Mutating a minibinder against a purine-binding chemotaxis protein

The target was a purine-binding chemotaxis protein from Aphanothecaceae.

Target sequence: MNTNFPLNRHYKFLCFHLTPEIQAMLSTNMIREIIKIAPNHIVPIYGVLSSVMGVYHRRGEVLWVVDLACLFTLSPFLQESYHNPYSIIVMRQDNKVIGLAVRQIGQLISYADLKPPEVLIKSIPWELAYCLNSEHQGKEKQLFLQLEGEKIFDLLKKKQLSY

Starting minibinder: MSKAEKLLLFLLKKKKKNENFEKNLSILKKLADDDGDDDDDEKSFKKIYKNFMDYYFFFVKKD

In silico complex, binder last:
Amino acid sequence: MNTNFPLNRHYKFLCFHLTPEIQAMLSTNMIREIIKIAPNHIVPIYGVLSSVMGVYHRRGEVLWVVDLACLFTLSPFLQESYHNPYSIIVMRQDNKVIGLAVRQIGQLISYADLKPPEVLIKSIPWELAYCLNSEHQGKEKQLFLQLEGEKIFDLLKKKQLSY
Amino acid sequence: MSKAEKLLLFLLKKKKKNENFEKNLSILKKLADDDGDDDDDEKSFKKIYKNFMDYYFFFVKKD
């Protein structure tokens, strides 16, 4: 029985690695799909932010792909896996779709299972801090950093304007 | 930095932006050709162009 409650009120998150040391998670209601893309299938685009890897094209559709660790001013996405496809989280917000390249896709977890060990996050780049969920930011001891997808789009716009 | 140096840098940035746009347009045309659907080449290019341009300014500094 649907009683006008939002159908996308989800408590499931996809976990993934930004760096070997830093894990993040994104609500599955922001995720259209997860795909694997061979590195040579991403076509570089001239004149874009350095975090933008380029575009992936298939059947008349273009997916812009961003190196998420690079966007957050973390260690660049390592190219050690030239022989392995990139893991891409296809994130959707309203009518906008973007691919987020990440190091390693983890597990789906429930919000109720978010009880990470006490770990102090003493410093993270302001870009990463900007994208954290507001409720999550008061919990500096969280092992998994909860990202808000809307803020990732906002960060890209903000960095474009600051050039 | 002198005024002359500032003007030169501005003109070089404007020229560079135009060159990037032309290169990116060539990339879009190539993507449309590689779609492998000859019956819909013009329709494929329009879709690719729209998808590309909807987000292009999201990633390229405006001025």

All structures and binding effects described here were computed, and none should be taken as an experimental measurement.

1. The binder received aspartate in place of Asn24, on its first helix, and glutamate in place of Asn51, on its second. Asn24 had rested against target Tyr46 and hydrogen-bonded to its backbone, while Asn51 had touched target Val62. For this variant, the predicted strength of binding shrank greatly, so the starting sequence remained the working design. No reliable bound arrangement emerged. Either new charge may have been costly to remove from water.

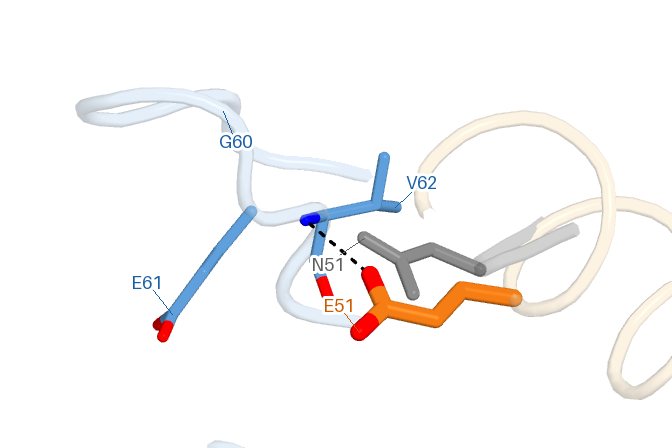
Glutamate in place of binder Asn51 near target Gly60, Glu61 and Val62, with the old side chain gray, the new one orange and target residues blue. These views use one predicted model apiece and draw its polar contacts as dashes; a bond that most other predictions lack is treated as absent in the text.

2. This round put phenylalanine in place of Ile48, a second-helix residue nestled against target His57, Gly60 and Val62. The mutation was expected to lower affinity for the target sharply, and it was dropped. The binder could no longer be placed with confidence, perhaps because a large, rigid ring did not fit where the compact isoleucine had.

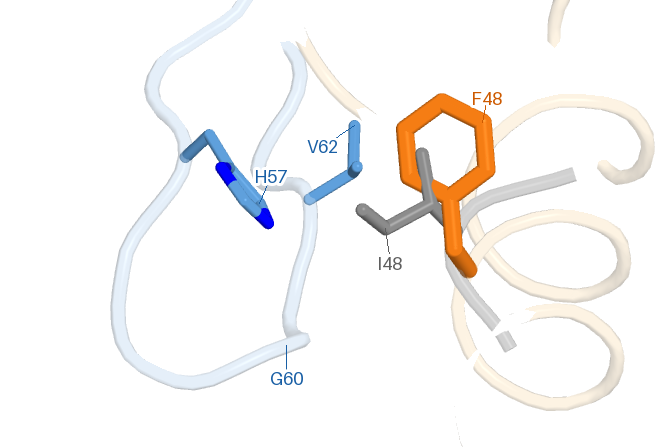
Phenylalanine in place of binder Ile48, beside target His57, Gly60 and Val62.

3. The mutations were isoleucine in place of Phe58, late in the second helix, and leucine in place of Val60, in the following loop. Phe58 had contacted target Phe153, Leu156 and Lys157, and Val60's backbone had hydrogen-bonded to target Gln160. When both were introduced, predicted binding improved, and the variant became the working design. Ile58 still touched target Leu156 and Lys157, whereas Leu60 only grazed the surface. Binder Tyr55 gained contact with target Phe153 but lost its hydrogen bond to target Asn95, and binder Tyr56 reached target Ile45. The smaller residue at 58 may have let its neighbors settle, though neither mutation was tested alone.

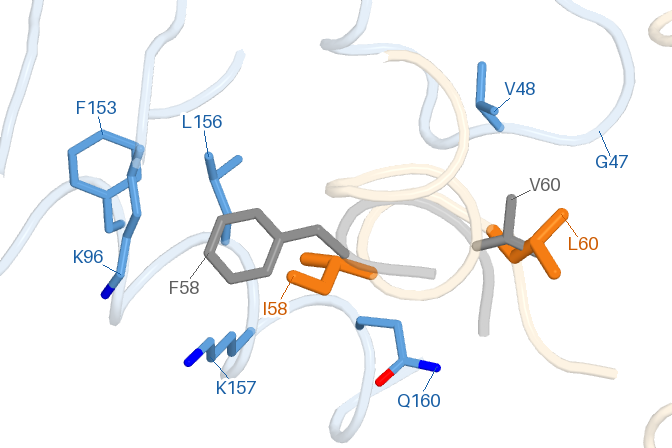
Isoleucine in place of binder Phe58 and leucine in place of Val60, with target Gly47, Val48, Phe153, Leu156, Lys157 and Gln160.

4. The binder took serine in place of Lys47, which had formed a salt bridge from the second helix to target Glu61, and isoleucine in place of Lys61, a loop residue lying against target Val48 and Leu49. The mutant was predicted to bind far less avidly than the working design and was set aside. Ser47 hydrogen-bonded to the backbone of target Gly60, and Ile61 preserved the old loop contacts. The missing salt bridge was a plausible cause, although binder Tyr55 also lost touch with target Phe153.

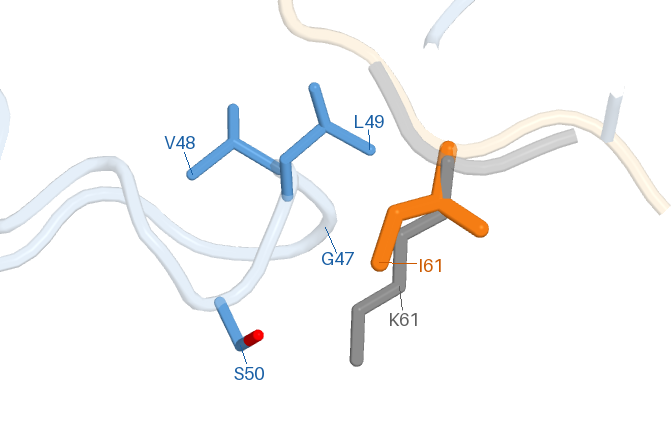
Isoleucine in place of binder Lys61, alongside target Gly47, Val48, Leu49 and Ser50.

5. One mutation was made to the binder: isoleucine in place of Phe21, a first-helix residue with no lasting target contact. The computed outcome for binding was a decline, so Phe21 stayed. Ile21 made no lasting contact either, while binder Tyr55 traded its packing against target Phe153 for a hydrogen bond to the backbone of target Asn95. The effect was presumably indirect, perhaps through the binder's own fold.

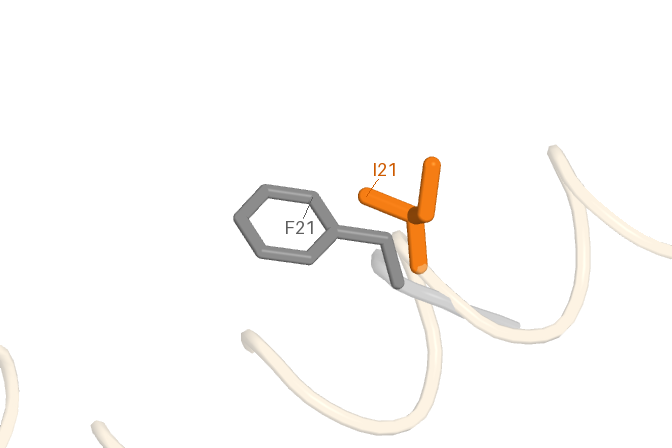
Isoleucine in place of binder Phe21, with no target residue near enough to draw.

6. This round put leucine in place of both Phe52 and Lys61. From the second helix, Phe52 had pressed against target Ile45 and Trp64, while Lys61 had shared a backbone hydrogen bond with target Gly47. The pair was expected to weaken binding severely and was not kept. The modelled complex was too uncertain to show contacts. Leucine may have covered the target's tryptophan less well than a flat ring, but the two effects could not be separated.

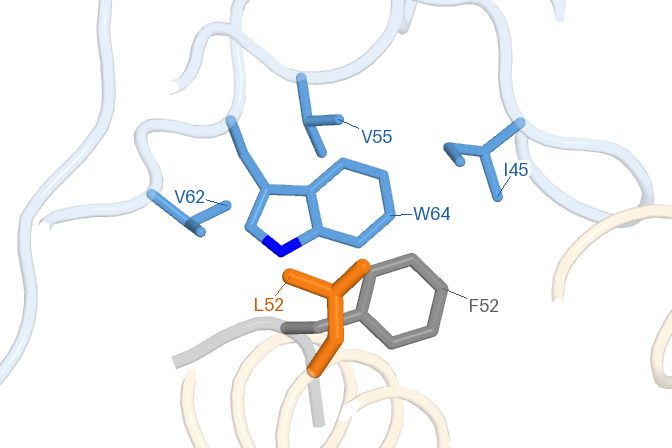
Leucine in place of binder Phe52, among target Ile45, Val55, Val62 and Trp64.

7. Aspartate in place of Asn24 was now tried alone, altering the amide that had hydrogen-bonded to the backbone of target Tyr46. For this variant, the modelled strength of binding fell steeply, and Asn24 was retained. Asp24 bonded to the backbone of target Tyr46 and Gly47, but binder Tyr55 and Ile58 lost their respective contacts with target Phe153 and Leu156. The added hydrogen bond probably could not repay the cost of partly burying a charge and loosening packing elsewhere.

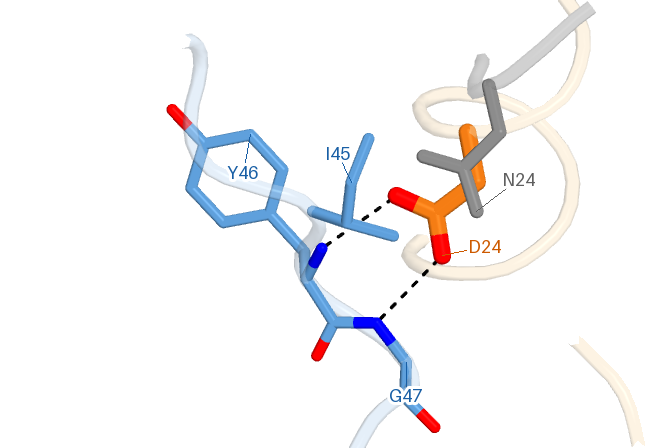
Aspartate in place of binder Asn24, next to target Ile45, Tyr46 and Gly47.

8. The mutations were tryptophan in place of Ile48 and tyrosine in place of Asn51. Both old residues had touched target Val62, and Ile48 had also met target His57. In the binder, this pair was expected to lower affinity greatly, and the working design stood. No trustworthy placement was found. As in round 2, aromatic bulk may have crowded the target's strands.

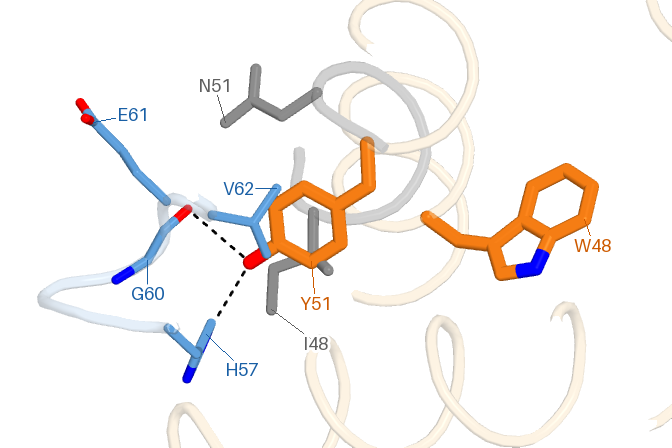
Tryptophan in place of binder Ile48 and tyrosine in place of Asn51, with target His57, Gly60, Glu61 and Val62.

9. The binder received alanine in place of Asn24, the partner of target Tyr46, and valine in place of Phe59. At the end of the second helix, Phe59 had sat among target Val48, Val52, Trp64, Ile98 and Leu156. When these mutations entered the working design, predicted binding declined drastically, and both were discarded. The binder's position became uncertain. Valine probably underfilled the hydrophobic pocket, and alanine's side chain could not hydrogen-bond, so either could have been responsible.

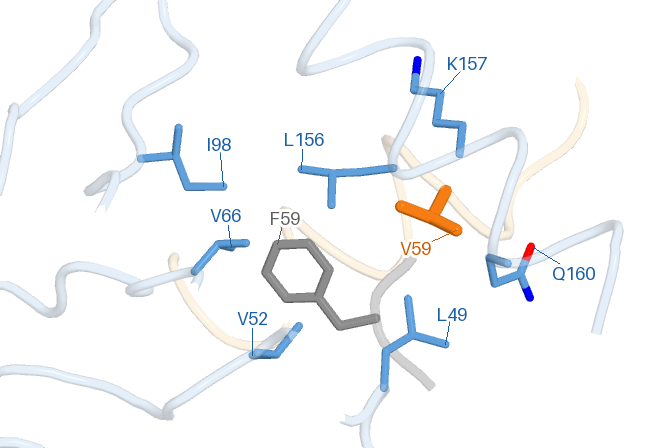
Valine in place of binder Phe59, overlaid on the earlier design's pose, with target Leu49, Val52, Val66, Ile98 and Leu156.

10. This round put lysine in place of Tyr55, a second-helix residue that had lain against target Trp64, Lys96, Val97 and Phe153. The mutant was predicted to bind much less avidly than the working design and went no further. Lys55 abandoned those partners for a hydrogen bond to the backbone of target Val62, which binder Ile48 and Asn51 stopped touching. A largely nonpolar site bordered by a target lysine was probably a poor home for a positive charge.

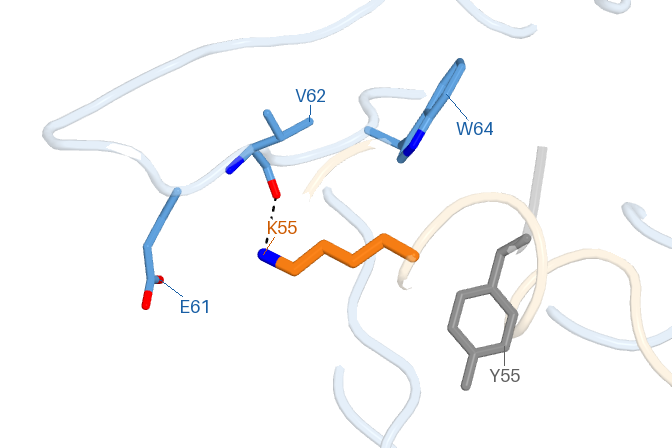
Lysine in place of binder Tyr55, with the old binder overlaid on the new pose, near target Glu61, Val62 and Trp64.

11. Two mutations were made to the binder's first helix: glutamine in place of Asn20 and glutamate in place of Lys23. Both old residues had leaned on target Tyr46. The predicted outcome for binding was a decline, and neither was adopted. Both replacements still touched that tyrosine, and binder Leu60 settled against target Gly47, so the contacts did not explain the loss.

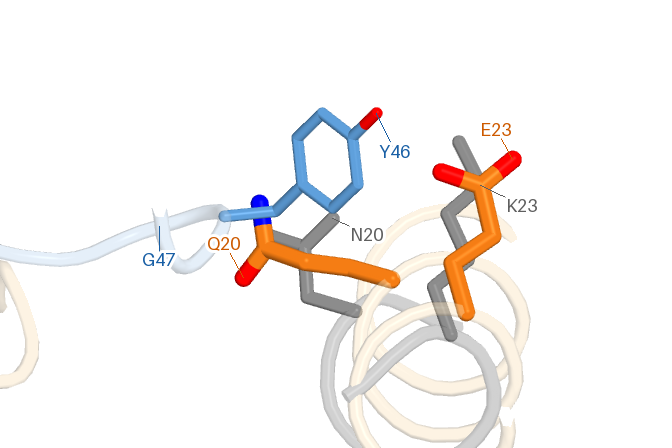
Glutamine in place of binder Asn20 and glutamate in place of Lys23, beside target Tyr46 and Gly47.

12. The binder took methionine in place of Ile27, which had reached from the first helix to target Val43, Ile45 and Tyr46, and glutamate in place of Phe52, which had covered target Ile45 and Trp64. The pair was expected to weaken binding greatly and was rejected. No dependable complex resulted. A carboxylate facing hydrophobic side chains seemed the likelier problem, though methionine's share was unknown.

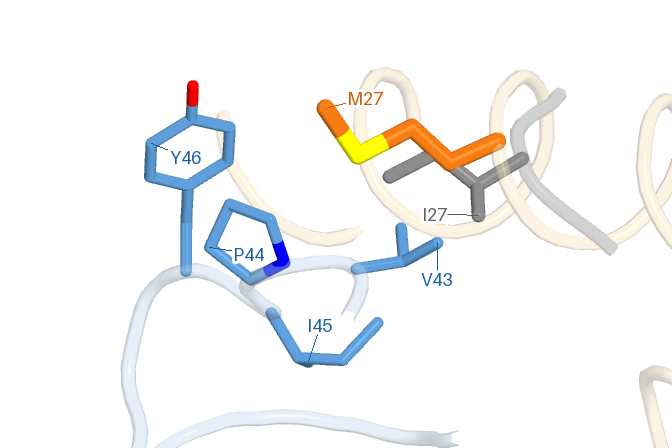
Methionine in place of binder Ile27, by target Val43, Pro44, Ile45 and Tyr46.

13. The mutations were isoleucine in place of Leu31, on the first helix, and phenylalanine in place of Ile48. Both old residues had contacted target His57. For this variant, the computed strength of binding shrank sharply, leaving the working design unchanged. The bound arrangement was unresolved. Phenylalanine at 48 had done the same alone, so this round revealed little about position 31.

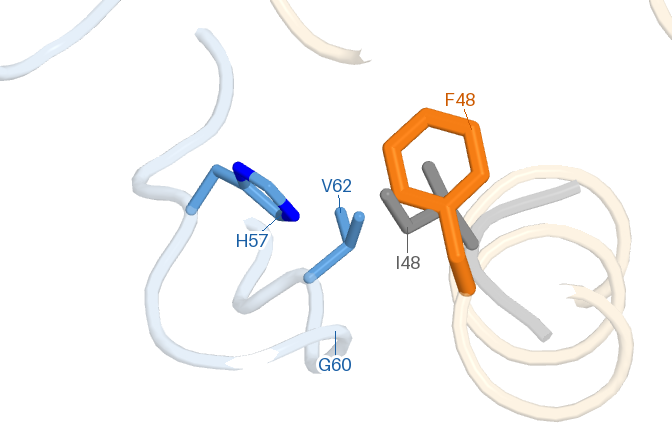
Phenylalanine in place of binder Ile48, shown with target His57, Gly60 and Val62.

14. This round put isoleucine in place of Lys23, a neighbor of target Tyr46, and arginine in place of Ile58, which had touched target Leu156 and Lys157. Together they were expected to lower affinity for the target substantially, and neither was carried forward. The new contacts could not be established. Arginine may have been ill suited to a leucine beside a positively charged lysine, but its effect was not isolated.

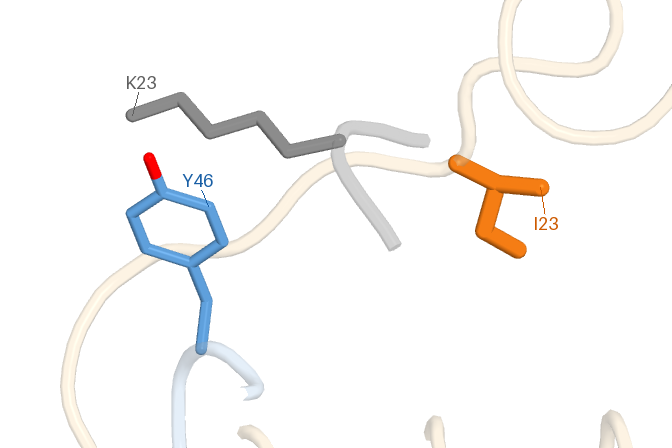
Isoleucine in place of binder Lys23, overlaid on the earlier design's pose, beside target Tyr46.

15. The binder received proline in place of both Tyr56 and Lys62. Tyr56, in the second helix, had contacted target Ile45, Val48 and Trp64, and Lys62, in the loop, had touched target Gln160 and Tyr163. When the prolines were introduced, modelled binding declined, and they were dropped. The binder shifted: its Pro56 met target Leu156 and Lys157, its Phe57 moved onto target Val52 and Trp64, and its Pro62 found no stable partner. Proline lacks the backbone hydrogen that helices rely on, which may have prompted the rearrangement.

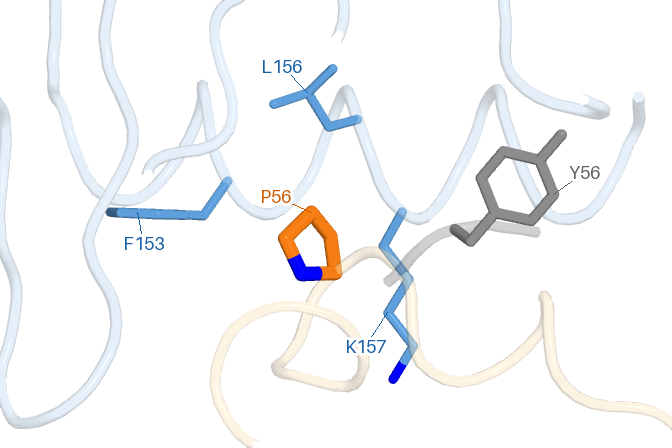
Proline in place of binder Tyr56, with the old binder overlaid on the new pose, near target Phe153, Leu156 and Lys157.

16. The binder's first helix took tryptophan in place of Lys23, which had flanked target Tyr46, and asparagine in place of Asp35, which had hydrogen-bonded to target His57. The mutant was predicted to bind far less avidly than the working design and was set aside. It had no well-defined position on the target. Crowding at the tyrosine and a weaker, uncharged bond to the histidine were both possible causes.

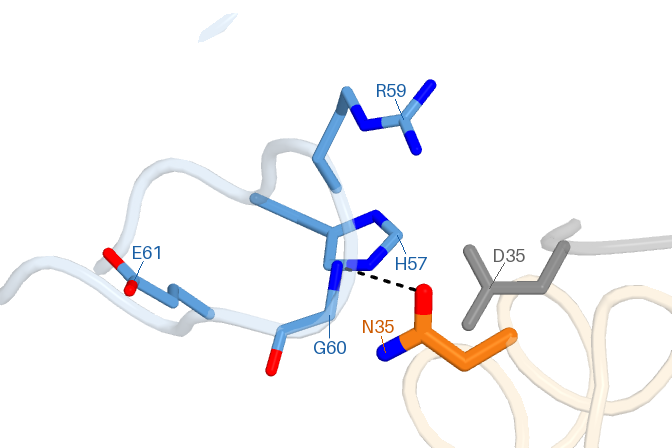
Asparagine in place of binder Asp35, with target His57, Arg59, Gly60 and Glu61.

17. One mutation was made to the binder: phenylalanine in place of Tyr55, which had touched target Trp64, Lys96, Val97 and Phe153 and hydrogen-bonded to the backbone of that valine. The predicted outcome for binding was an improvement, and this became the working design. Phe55 gave up target Val97, kept the other partners and reached target Ile98. Binder Asp54 also met target Lys96. Without a hydroxyl to satisfy, the ring may have sat more comfortably in the hydrophobic patch.

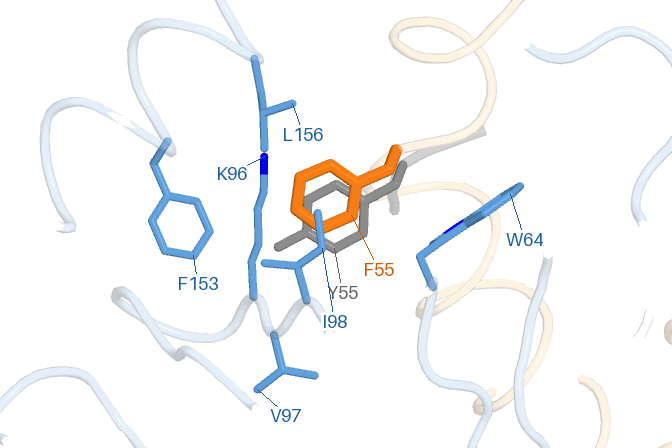
Phenylalanine in place of binder Tyr55, among target Trp64, Lys96, Val97, Ile98, Phe153 and Leu156.

18. The mutations were methionine in place of Phe52, which had lain on target Ile45 and Trp64, and serine in place of Phe59, which had filled the pocket around target Val52, Val66 and Ile98. They were expected to weaken binding severely and were not kept. No convincing complex formed in the prediction. Small, polar serine probably left the pocket unfilled, although losing the ring at 52 may also have mattered.

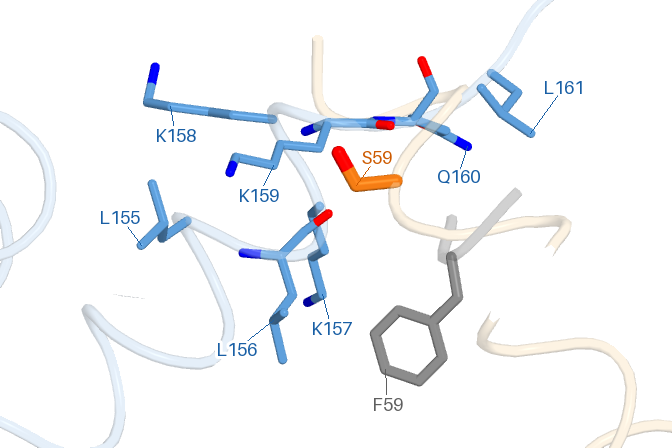
Serine in place of binder Phe59, overlaid on the earlier design's pose, with target residues Leu155 through Leu161.

The best design overall carried phenylalanine in place of Tyr55, isoleucine in place of Phe58 and leucine in place of Val60. It was predicted to bind far better than the starting minibinder, and its interface was modelled with confidence.

Final sequence: MSKAEKLLLFLLKKKKKNENFEKNLSILKKLADDDGDDDDDEKSFKKIYKNFMDFYFIFLKKD

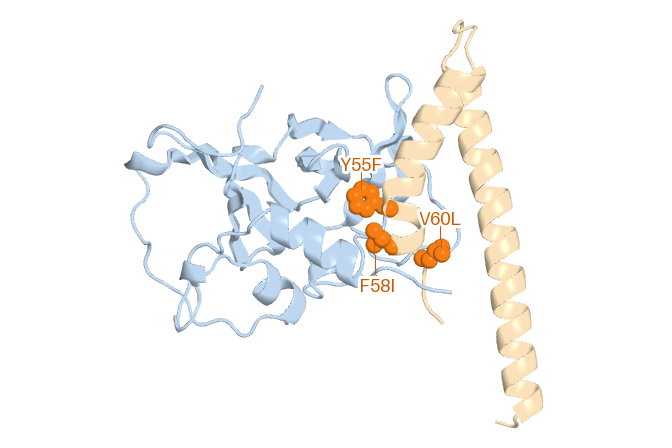
The whole final complex, with the target pale blue, the binder pale orange and side chains that differ from the start as orange spheres.

The predictions favored a binder that surrounded target Trp64 with aromatic rings, supplied here by Phe52, Phe55, Tyr56 and Phe59. The evidence was cleanest at binder position 55, where phenylalanine surpassed tyrosine and lysine fared far worse. The other rings were replaced only in paired mutations, all unfavorable. Nearby, binder Ile58 and Leu60 were favored as a pair.

Around that core, the predictions preferred compact isoleucine at binder position 48, against target Val62, and neutral asparagine at binder position 24, bonded to the backbone of target Tyr46. Less directly, they supported keeping binder Asp35 paired with target His57 and binder Lys47 with target Glu61. They argued against aromatic bulk at 48, charge in the hydrophobic core and, tentatively, proline in the second helix. They also favored keeping binder Phe21, even though it made no lasting contact with the target.